The target is a bacterial DUF4440 domain-containing protein.

Target sequence: MKKLLMVLLMLFITSSALYSQDDSDLKTKFNAMNKEFAQLMMADDFHGMIKWYADDIISMPSYQPMLRGIDELKKADEMHKQSGVKTTAFTLETTDVIDAGSYAIEIGTYTITMQIPGMDMPWTDNGKYMNVWESQDDGSYKMKVDTWNTDNNPWADMNKEEDHEKPVEKLETEDKK

Starting minibinder sequence: SKEMRKELKQFLRFLKFLKKNLKNSDVSEKTNQTFSQVDSVASAIEKYLDDDDDDDDDEIAILLALARFVFQSFIFI

Modelled complex:
């Protein structure tokens, strides 16, 4: 009875320690990768970012059609470059990692600042993302699926404009009937 | 407001710049859809600004929201 209990305690302790260490290591790894990715994004260096992408990547951006494969990502990068928009600040922070063996699911938050040509004020945004990373034979990861979406409603100023106090205009329109 | 009208004019310049640049690129489904959206919003803003009426903050807010919505097609993460 004592021997069996000691073996069960050892198995439990070993399992708990291994699980805890793996999550911490992956989160640290993805946050280091995030710093490099952010620098490449601010430099408009799509060629430098290609190493992160699986050849058959599926990208699901907000308010846009799905993109499949490197060639479609390249066209999206070309549109971004042609816009003249510059990313002047970009942060990614991994908040959760799900280790699924051959895949790792990374969940995080982003902040971004962009300078739009001809505009006085920079545009800013924040939101969240989920990445599915595929483990490679050399222990590196390639992005197999991504999706991201803003926390911000692009129509938010219309809600503020609802307080124009124009109920009188609505009444006047009805009265003129 | 005057500040919102200034922002709207700046967005119109940006949308016109995009329209010119998108015409010079290879044709694709995404490029065609984005071009149509840029063209439609830029035309609506031009029509509003050509009317010398006093500012209508409700209409300016709608146009700004449309401009910002079209801009999201250029966010790359």
């Amino acid at each position: 009875m004592k021997k069996l209990l000691m073996v069960l305690l050892m198995l439990f302790i070993t399992s708990s320690a291994l699980y805890s260490q793996d999550d911490s290591d992956l989160k640290t790894k993805f946050n280091a990768m995030n710093k490099e990715f952010a620098q490449l994004m601010m430099a408009d260096d799509f060629h430098g970012m290609i190493k992160w992408y699986a050849d058959d990547i599926i990208s699901m951006p907000s308010y846009q059609p799905m993109l499949r494969g490197i060639d479609e990502l390249k066209k999206a990068d070309e549109m971004h470059k042609q816009s003249g928009v510059k990313t002047t600040a970009f942060t990614l922070e991994t908040t959760d990692v799900i280790d699924a063996g051959s895949y790792a699911i990374e969940i995080g938050t982003y902040t971004i600042t962009m300078q739009i040509p001809g505009m006085d004020m920079p545009w800013t945004d924040n939101g969240k993302y989920m990445n599915v990373w595929e483990s490679q034979d050399d222990g590196s990861y390639k992005m197999k699926v991504d999706t991201w979406n803003t926390d911000n409603n692009p129509w938010a100023d219309m809600n503020k404009e609802e307080d124009h106090e124009k109920p009188v205009e609505k009444l006047e329109t009805e009265d003129k009937k | 407001s005057k500040e919102m009208r200034k922002e709207l004019k700046q967005f119109l310049r940006f949308l016109k710049f995009l329209k010119k640049n998108l015409k010079n690129s290879d044709v694709s489904e995404k490029t065609n859809q984005t071009f149509s959206q840029v063209d439609s919003v830029a035309s609506a803003i031009e029509k509003y600004l050509d009317d010398d009426d006093d500012d209508d903050d409700d209409e300016i807010a709608i146009l700004l929201a449309l401009a910002r919505f079209v801009f999201q097609s250029f966010i790359f993460i």

All structures and outcomes here are computed rather than measured, with each effect drawn from a comparison of predicted interfaces.

## Candidate 1: Phe14Tyr/Asn21Asp

In the binder's first helix, Phe14 rests against target Val85, Ile116 and Pro117, while Asn21 hydrogen-bonds to the backbone of target Gln82. As long as Phe14Tyr/Asn21Asp is included, the binder is predicted to fall far short of the running best, here the starting design. No reliable bound arrangement emerges. A hydroxyl in a nonpolar patch could be costly, as could a carboxylate that cannot donate a hydrogen bond.

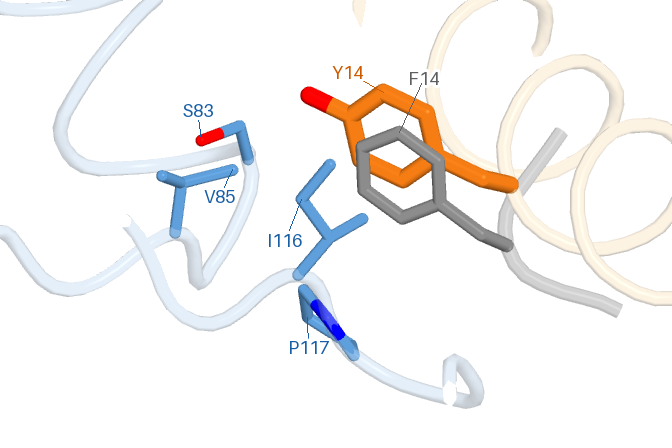
Phe14Tyr, with the old side chain in gray, the new one in orange, and target Ser83, Val85, Ile116 and Pro117 in blue. In every panel, a dashed line is a polar contact in that particular model; some don't hold up in repeat predictions, and the text doesn't count them.

## Candidate 2: Asn21Tyr/Leu22Met

This pair changes Asn21, the partner of target Gln82, and the adjoining loop residue Leu22, which has no consistent target contact. The variant's predicted affinity sinks far below that of the running best. Its placement is too uncertain to read contacts from. Both candidates lacking Asn21 fare badly, which hints that the amide matters, but neither changes it alone.

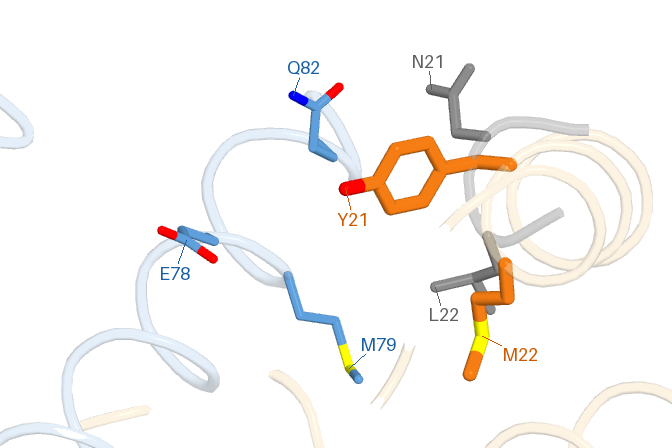
Asn21Tyr/Leu22Met beside target Glu78, Met79 and Gln82.

## Candidate 3: Glu7Met

Glu7, early in the binder's first helix, lies against target Met119. In the prediction, Glu7Met looks like neither a better nor a worse binder than the running best, and it is not kept. The methionine finds no lasting partner, while binder Gln10, Arg13 and Phe17 add contacts with target Asp120, Gly118 and Pro117, respectively. The original contact appears dispensable.

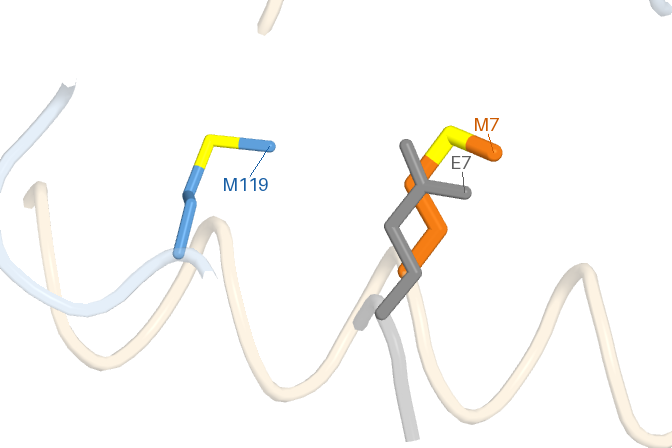
Glu7Met near target Met119.

## Candidate 4: Ala61His

Consider Ala61His, which enlarges a third-helix residue that only grazes target Asp157 and Met158. Relative to the running best, computed affinity is lowered. The binder cannot be placed with confidence, so the histidine's contacts are unknown. There may be too little room here for a ring, and histidine also favors a helix less than alanine does.

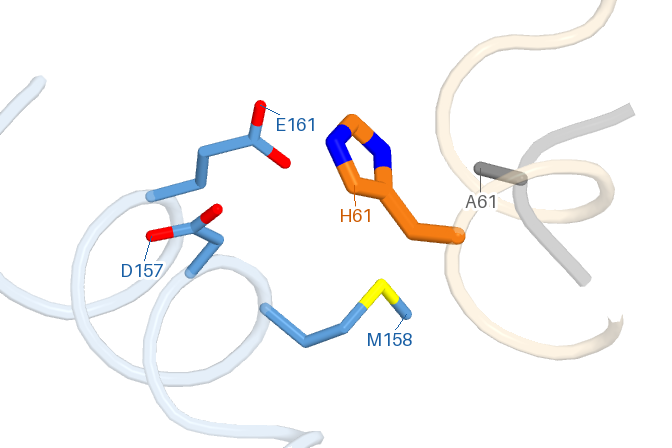
Ala61His with target Asp157, Met158 and Glu161.

## Candidate 5: Ser73Met/Ile77Ser

Ser73, in the binder's third helix, lightly brushes target Tyr63 and Gln64, and the terminal Ile77 nestles among target Phe90, Tyr110 and Trp148. What happens to predicted binding with Ser73Met/Ile77Ser is that it goes down. Met73 reaches target Gln64, but Ser77 makes only a glancing contact with target Tyr53. A small polar side chain is a poor match for the aromatic pocket, so losing the isoleucine is the likelier cause.

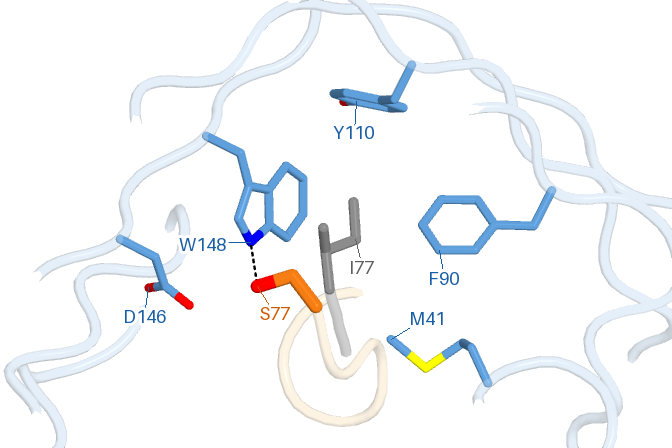
Ile77Ser with target Met41, Phe90, Tyr110, Asp146 and Trp148.

## Candidate 6: Arg13Lys

Arg13, in the binder's first helix, donates a hydrogen bond to the backbone of target Gly118. Following Arg13Lys, modelled binding is essentially unaltered, and arginine stays. The lysine keeps the charge but holds no steady contact, while binder Phe11 picks up target Ile116. Either the hydrogen bond contributes little or the new packing offsets its loss.

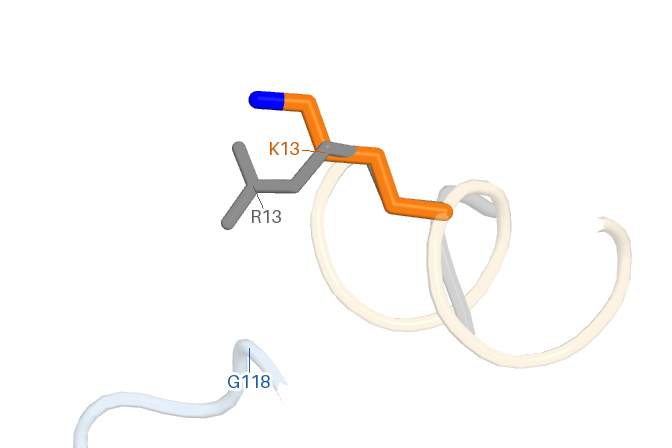
Arg13Lys near target Gly118.

## Candidate 7: Leu18Asp

Leu18, further along the binder's first helix, sits against target Ser83. As long as Leu18Asp is included, the binder is expected to underperform the running best by a wide margin. No dependable complex is predicted. Aspartate is a weak helix former and is costly to shield from water, so it may disturb the binder's fold as well as this contact.

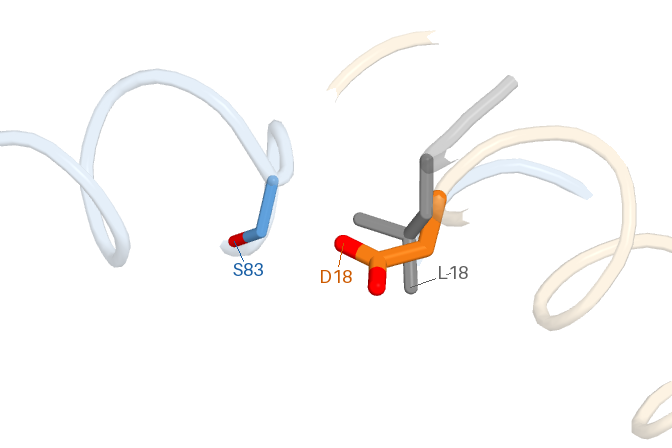
Leu18Asp beside target Ser83.

## Candidate 8: Ser25Gln/Phe71Ile

Binder loop residue Ser25 skims target Gln82, while Phe71 in the third helix meets target Val85, Met114, Ile116 and Trp123. The Ser25Gln/Phe71Ile variant's predicted affinity rises above that of the running best, and both replacements are carried forward.

Gln25 has no regular partner, and Ile71 retains target Ile116 and Trp123. Elsewhere, binder Phe17 gains target Pro117 and binder Phe69 gains target Trp155, although other contacts lapse. The smaller hydrophobic side chain may let the helices settle more comfortably, but neither replacement is tested alone.

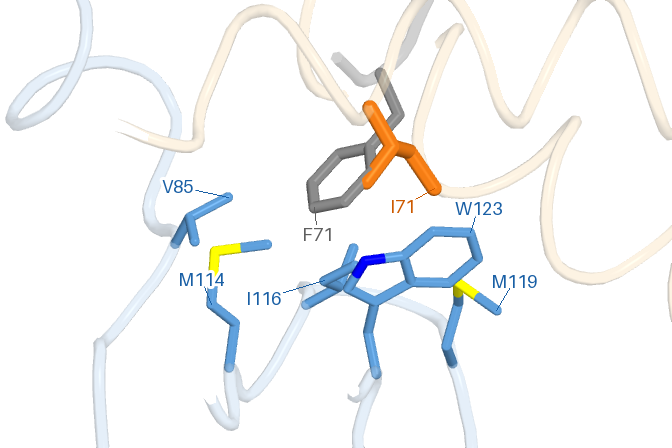
Phe71Ile among target Val85, Met114, Ile116, Met119 and Trp123.

## Candidate 9: Ala65Tyr/Ile77Thr

Ala65 in the binder's third helix fits against target Pro154 and Trp155, and binder Ile77 occupies the pocket of target Phe90, Tyr110, Tyr129 and Trp148. As modelled, Ala65Tyr/Ile77Thr looks like a worse binder than the running best.

Tyr65 keeps only target Pro154, and Thr77 leaves the pocket to lie against target Asp77. Once again a more polar terminal residue loses the aromatic contacts, which plausibly explains the decline, though bulk at position 65 may contribute.

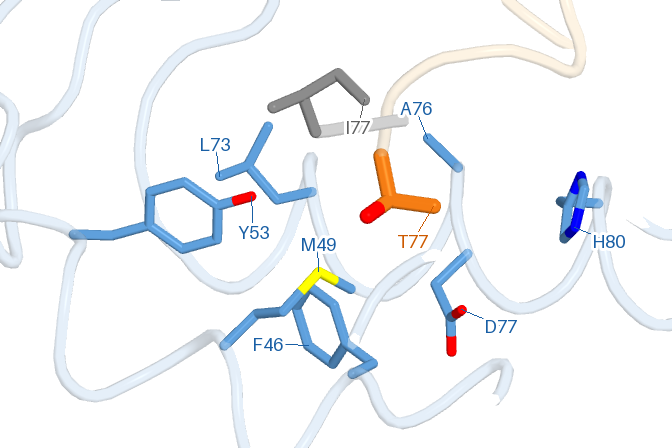
Ile77Thr, with the old binder laid onto the new pose, near target Phe46, Tyr53, Asp77 and His80.

## Candidate 10: Ser73Met

Consider Ser73Met alone, at a position where the serine scarcely reaches target Gln64. Relative to the running best, predicted affinity is greatly raised, and the replacement is carried forward.

Met73 makes a backbone hydrogen bond to target Gln64. Binder Arg13 also gains a salt bridge to target Asp120, and binder Asp58 is no longer close to the like-charged target Glu161. Since the new hydrogen bond uses the backbone, methionine may act indirectly, steadying the helix end better than serine. This result also points to Ile77Ser as the liability in candidate 5, although the background differs.

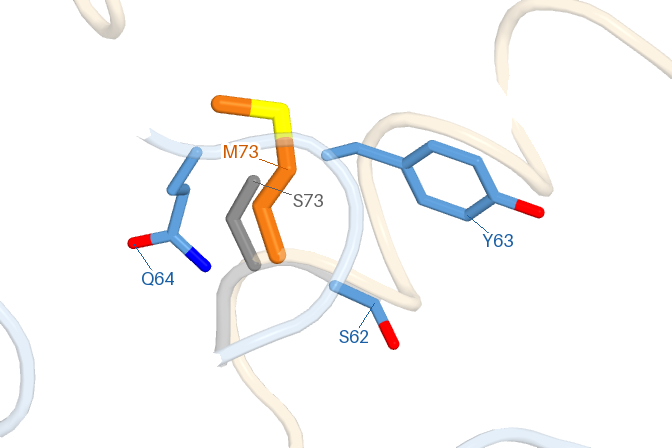
Ser73Met alongside target Ser62, Tyr63 and Gln64.

## Candidate 11: Gln37Phe/Phe69Tyr

Gln37 in the binder's second helix just reaches target Tyr63, and Phe69 in the third contacts target Tyr63, Pro154 and Trp155. With Gln37Phe/Phe69Tyr, computed binding stays put, and the pair is not kept. The new Phe37 does not engage the target, while Tyr69 holds target Tyr63 and Pro154 but loses Trp155. That last contact seems unnecessary at this position.

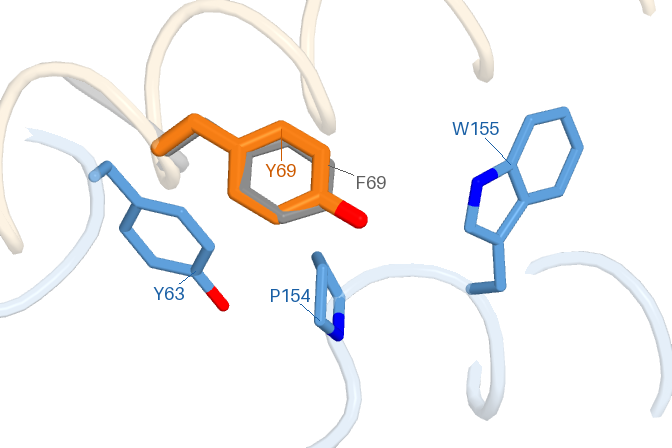
Phe69Tyr with target Tyr63, Pro154 and Trp155.

## Candidate 12: Gln37Asn/Ala65Lys

Binder Gln37 is at the fringe of target Tyr63, and Ala65 is tucked against target Pro154 and Trp155. Following Gln37Asn/Ala65Lys, predicted binding is sharply reduced.

Asn37 remains marginal. Lys65 keeps the alanine's partners, reaches target Met158, hydrogen-bonds to the backbone of target Pro154 and forms a salt bridge with target Asp157. These favorable-looking contacts do not explain the result. Partly burying a charge may cost more than it returns, and the first helix also trades contacts, with binder Phe11 losing target Trp123.

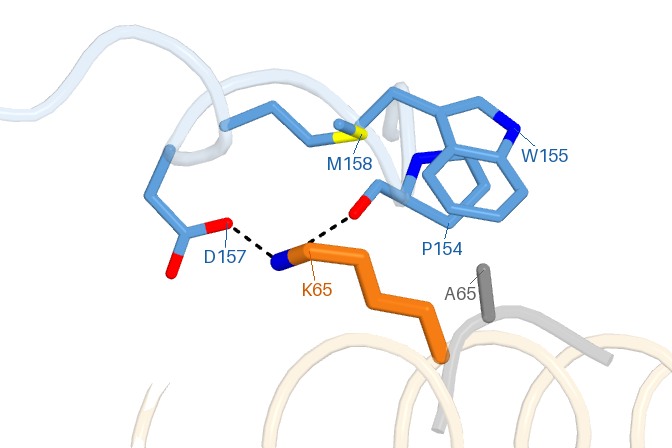
Ala65Lys with target Pro154, Trp155, Asp157 and Met158.

## Candidate 13: Thr34Val/Phe69Ile

Thr34 in the binder's second helix touches target Met79, while Phe69 spans target Tyr63, Pro154 and Trp155. As long as Thr34Val/Phe69Ile is included, the binder is predicted to outbind the running best, so both replacements are carried forward.

Val34 keeps target Met79 and adds Gln64, and Ile69 retains target Tyr63 and Pro154. Binder Gln72 gains a hydrogen bond to target Asp125. Exchanging threonine's hydroxyl for a methyl plausibly suits the neighboring methionine, and position 69 seems not to need a ring, but the gain belongs to the pair.

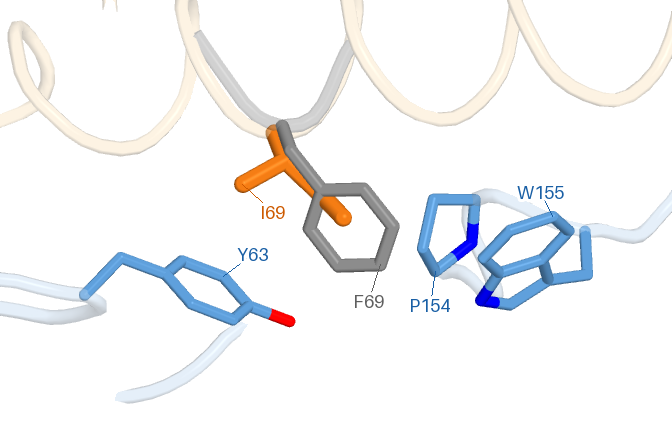
Phe69Ile with target Tyr63, Pro154 and Trp155.

## Candidate 14: Lys30Leu

Lys30, in the binder's second helix, lies along target Pro65, hydrogen-bonds to the backbone of target Met66 and forms a salt bridge with target Glu72. The Lys30Leu variant's modelled affinity stays about level with the running best, and lysine is retained. Leucine turns to target Ala76 and Met79 instead, so nonpolar packing may compensate for the lost polar bonds.

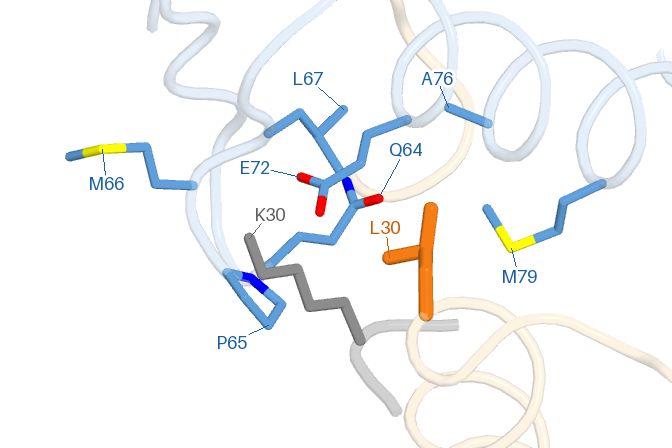
Lys30Leu near target Pro65, Met66, Glu72, Ala76 and Met79.

## Candidate 15: Arg13Tyr/Met73Tyr

Binder Arg13 now engages target Gly118 and Asp120, while Met73 leans on target Tyr63 and bonds through its backbone to target Gln64. In the prediction, Arg13Tyr/Met73Tyr looks neither better nor worse than the running best, which stands.

Tyr13 covers target Pro117 and Gly118, giving up the salt bridge. Tyr73 lies against target Tyr63 and Gln64 and hydrogen-bonds to the former's backbone. Both sites appear to accept an aromatic ring, though opposing effects could be cancelling.

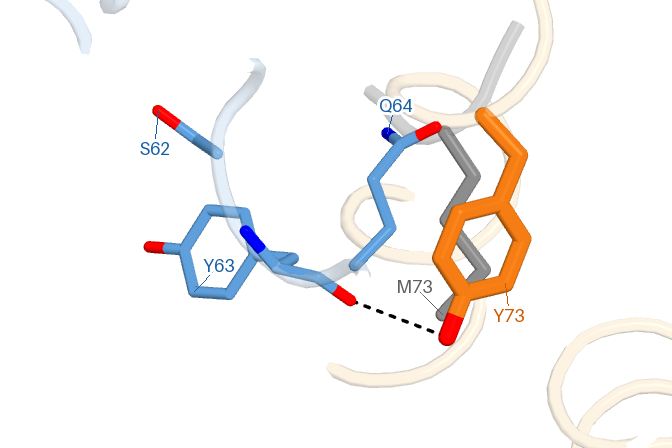
Met73Tyr alongside target Ser62, Tyr63 and Gln64.

## Candidate 16: Lys23Glu/Gln33Glu

Consider Lys23Glu/Gln33Glu. Binder loop residue Lys23 hydrogen-bonds through its backbone to target Gln82, and Gln33 in the second helix rests on target Pro65. Predicted affinity is neither raised nor lowered appreciably, and the pair is not kept.

Glu23 loses the contact, but binder Asn21 regains its bond to the backbone of target Gln82, perhaps in compensation. Glu33 still meets target Pro65, probably because it is shaped much like glutamine.

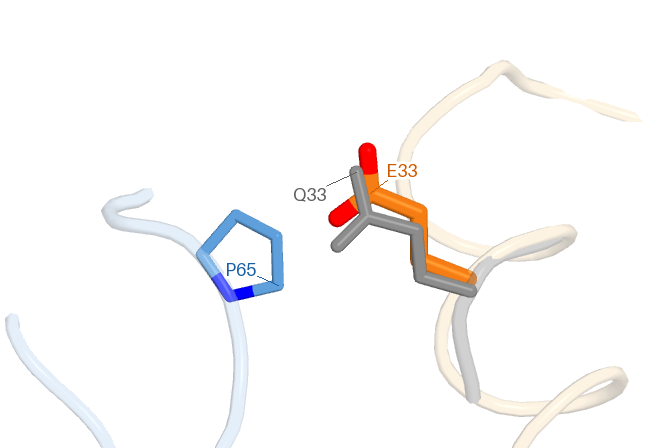
Gln33Glu beside target Pro65.

## Candidate 17: Ser1Leu/Phe74Pro

The binder's Ser1 has no settled target contact, whereas Phe74, ending the third helix, presses against target Met79 and Ser83 and makes a backbone hydrogen bond to target His80. What happens to predicted binding with Ser1Leu/Phe74Pro is that it drops steeply.

Leu1 stays unengaged, and Pro74 retains only target Met79. The bond to target His80 passes to binder Ile75, while binder Phe17 and Lys30 lose contacts. Proline is the likelier cause, since it removes both the aromatic ring and the backbone amide hydrogen and can distort a helix.

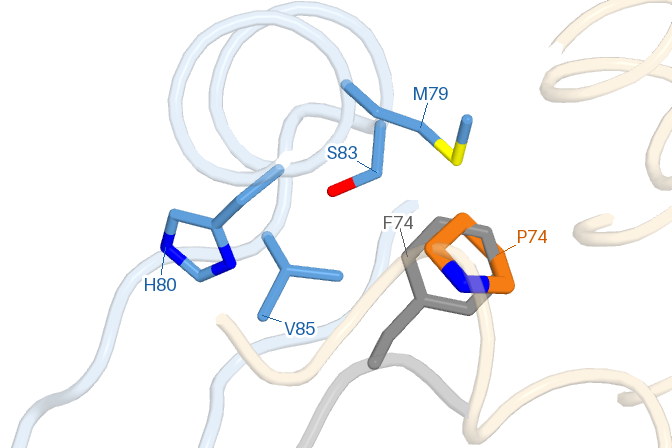
Phe74Pro with target Met79, His80, Ser83 and Val85.

## The resulting design

The overall best is candidate 13, which carries Ser25Gln/Thr34Val/Phe69Ile/Phe71Ile/Ser73Met and is predicted to bind far better than the starting design.

Final sequence: SKEMRKELKQFLRFLKFLKKNLKNQDVSEKTNQVFSQVDSVASAIEKYLDDDDDDDDDEIAILLALARIVIQMFIFI

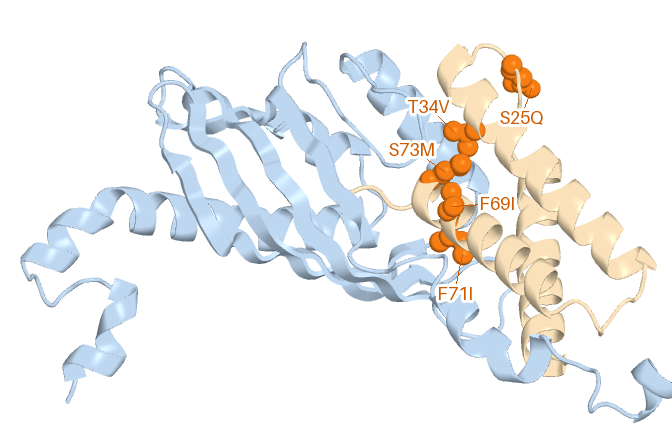
The whole final complex, with the target in pale blue, the binder in pale orange and the side chains that differ from the start as orange spheres.

## What the target wants

The predictions favor a hydrophobic C-terminal segment on the binder. Ile77 fills the pocket of target Phe90, Tyr110, Tyr129 and Trp148, and Phe74 holds the target helix around Met79 and His80. Binder Ile75 and Phe76 also make extensive contacts, though neither is varied. Methionine in place of serine at position 73, beside target Tyr63 and Gln64, is the only gain traced to a single replacement, and tyrosine appears tolerated there.

The favored design has compact nonpolar side chains at binder positions 34, 69 and 71, each introduced as part of a pair. On the first helix, the predictions favor keeping Leu18 against target Ser83 and, less certainly, Phe14 and Asn21. Binder positions 7, 13, 23, 30 and 33 tolerate the replacements tried without benefiting.

Predicted binding is poorer in candidates with a polar residue at binder position 77, aspartate at 18, proline at 74, or larger side chains in place of Ala61 and Ala65, although only the changes at 18 and 61 are isolated. Facing the target's stretch from Pro154 to Met158, the predictions favor leaving those alanines small, even when a longer side chain offers a salt bridge.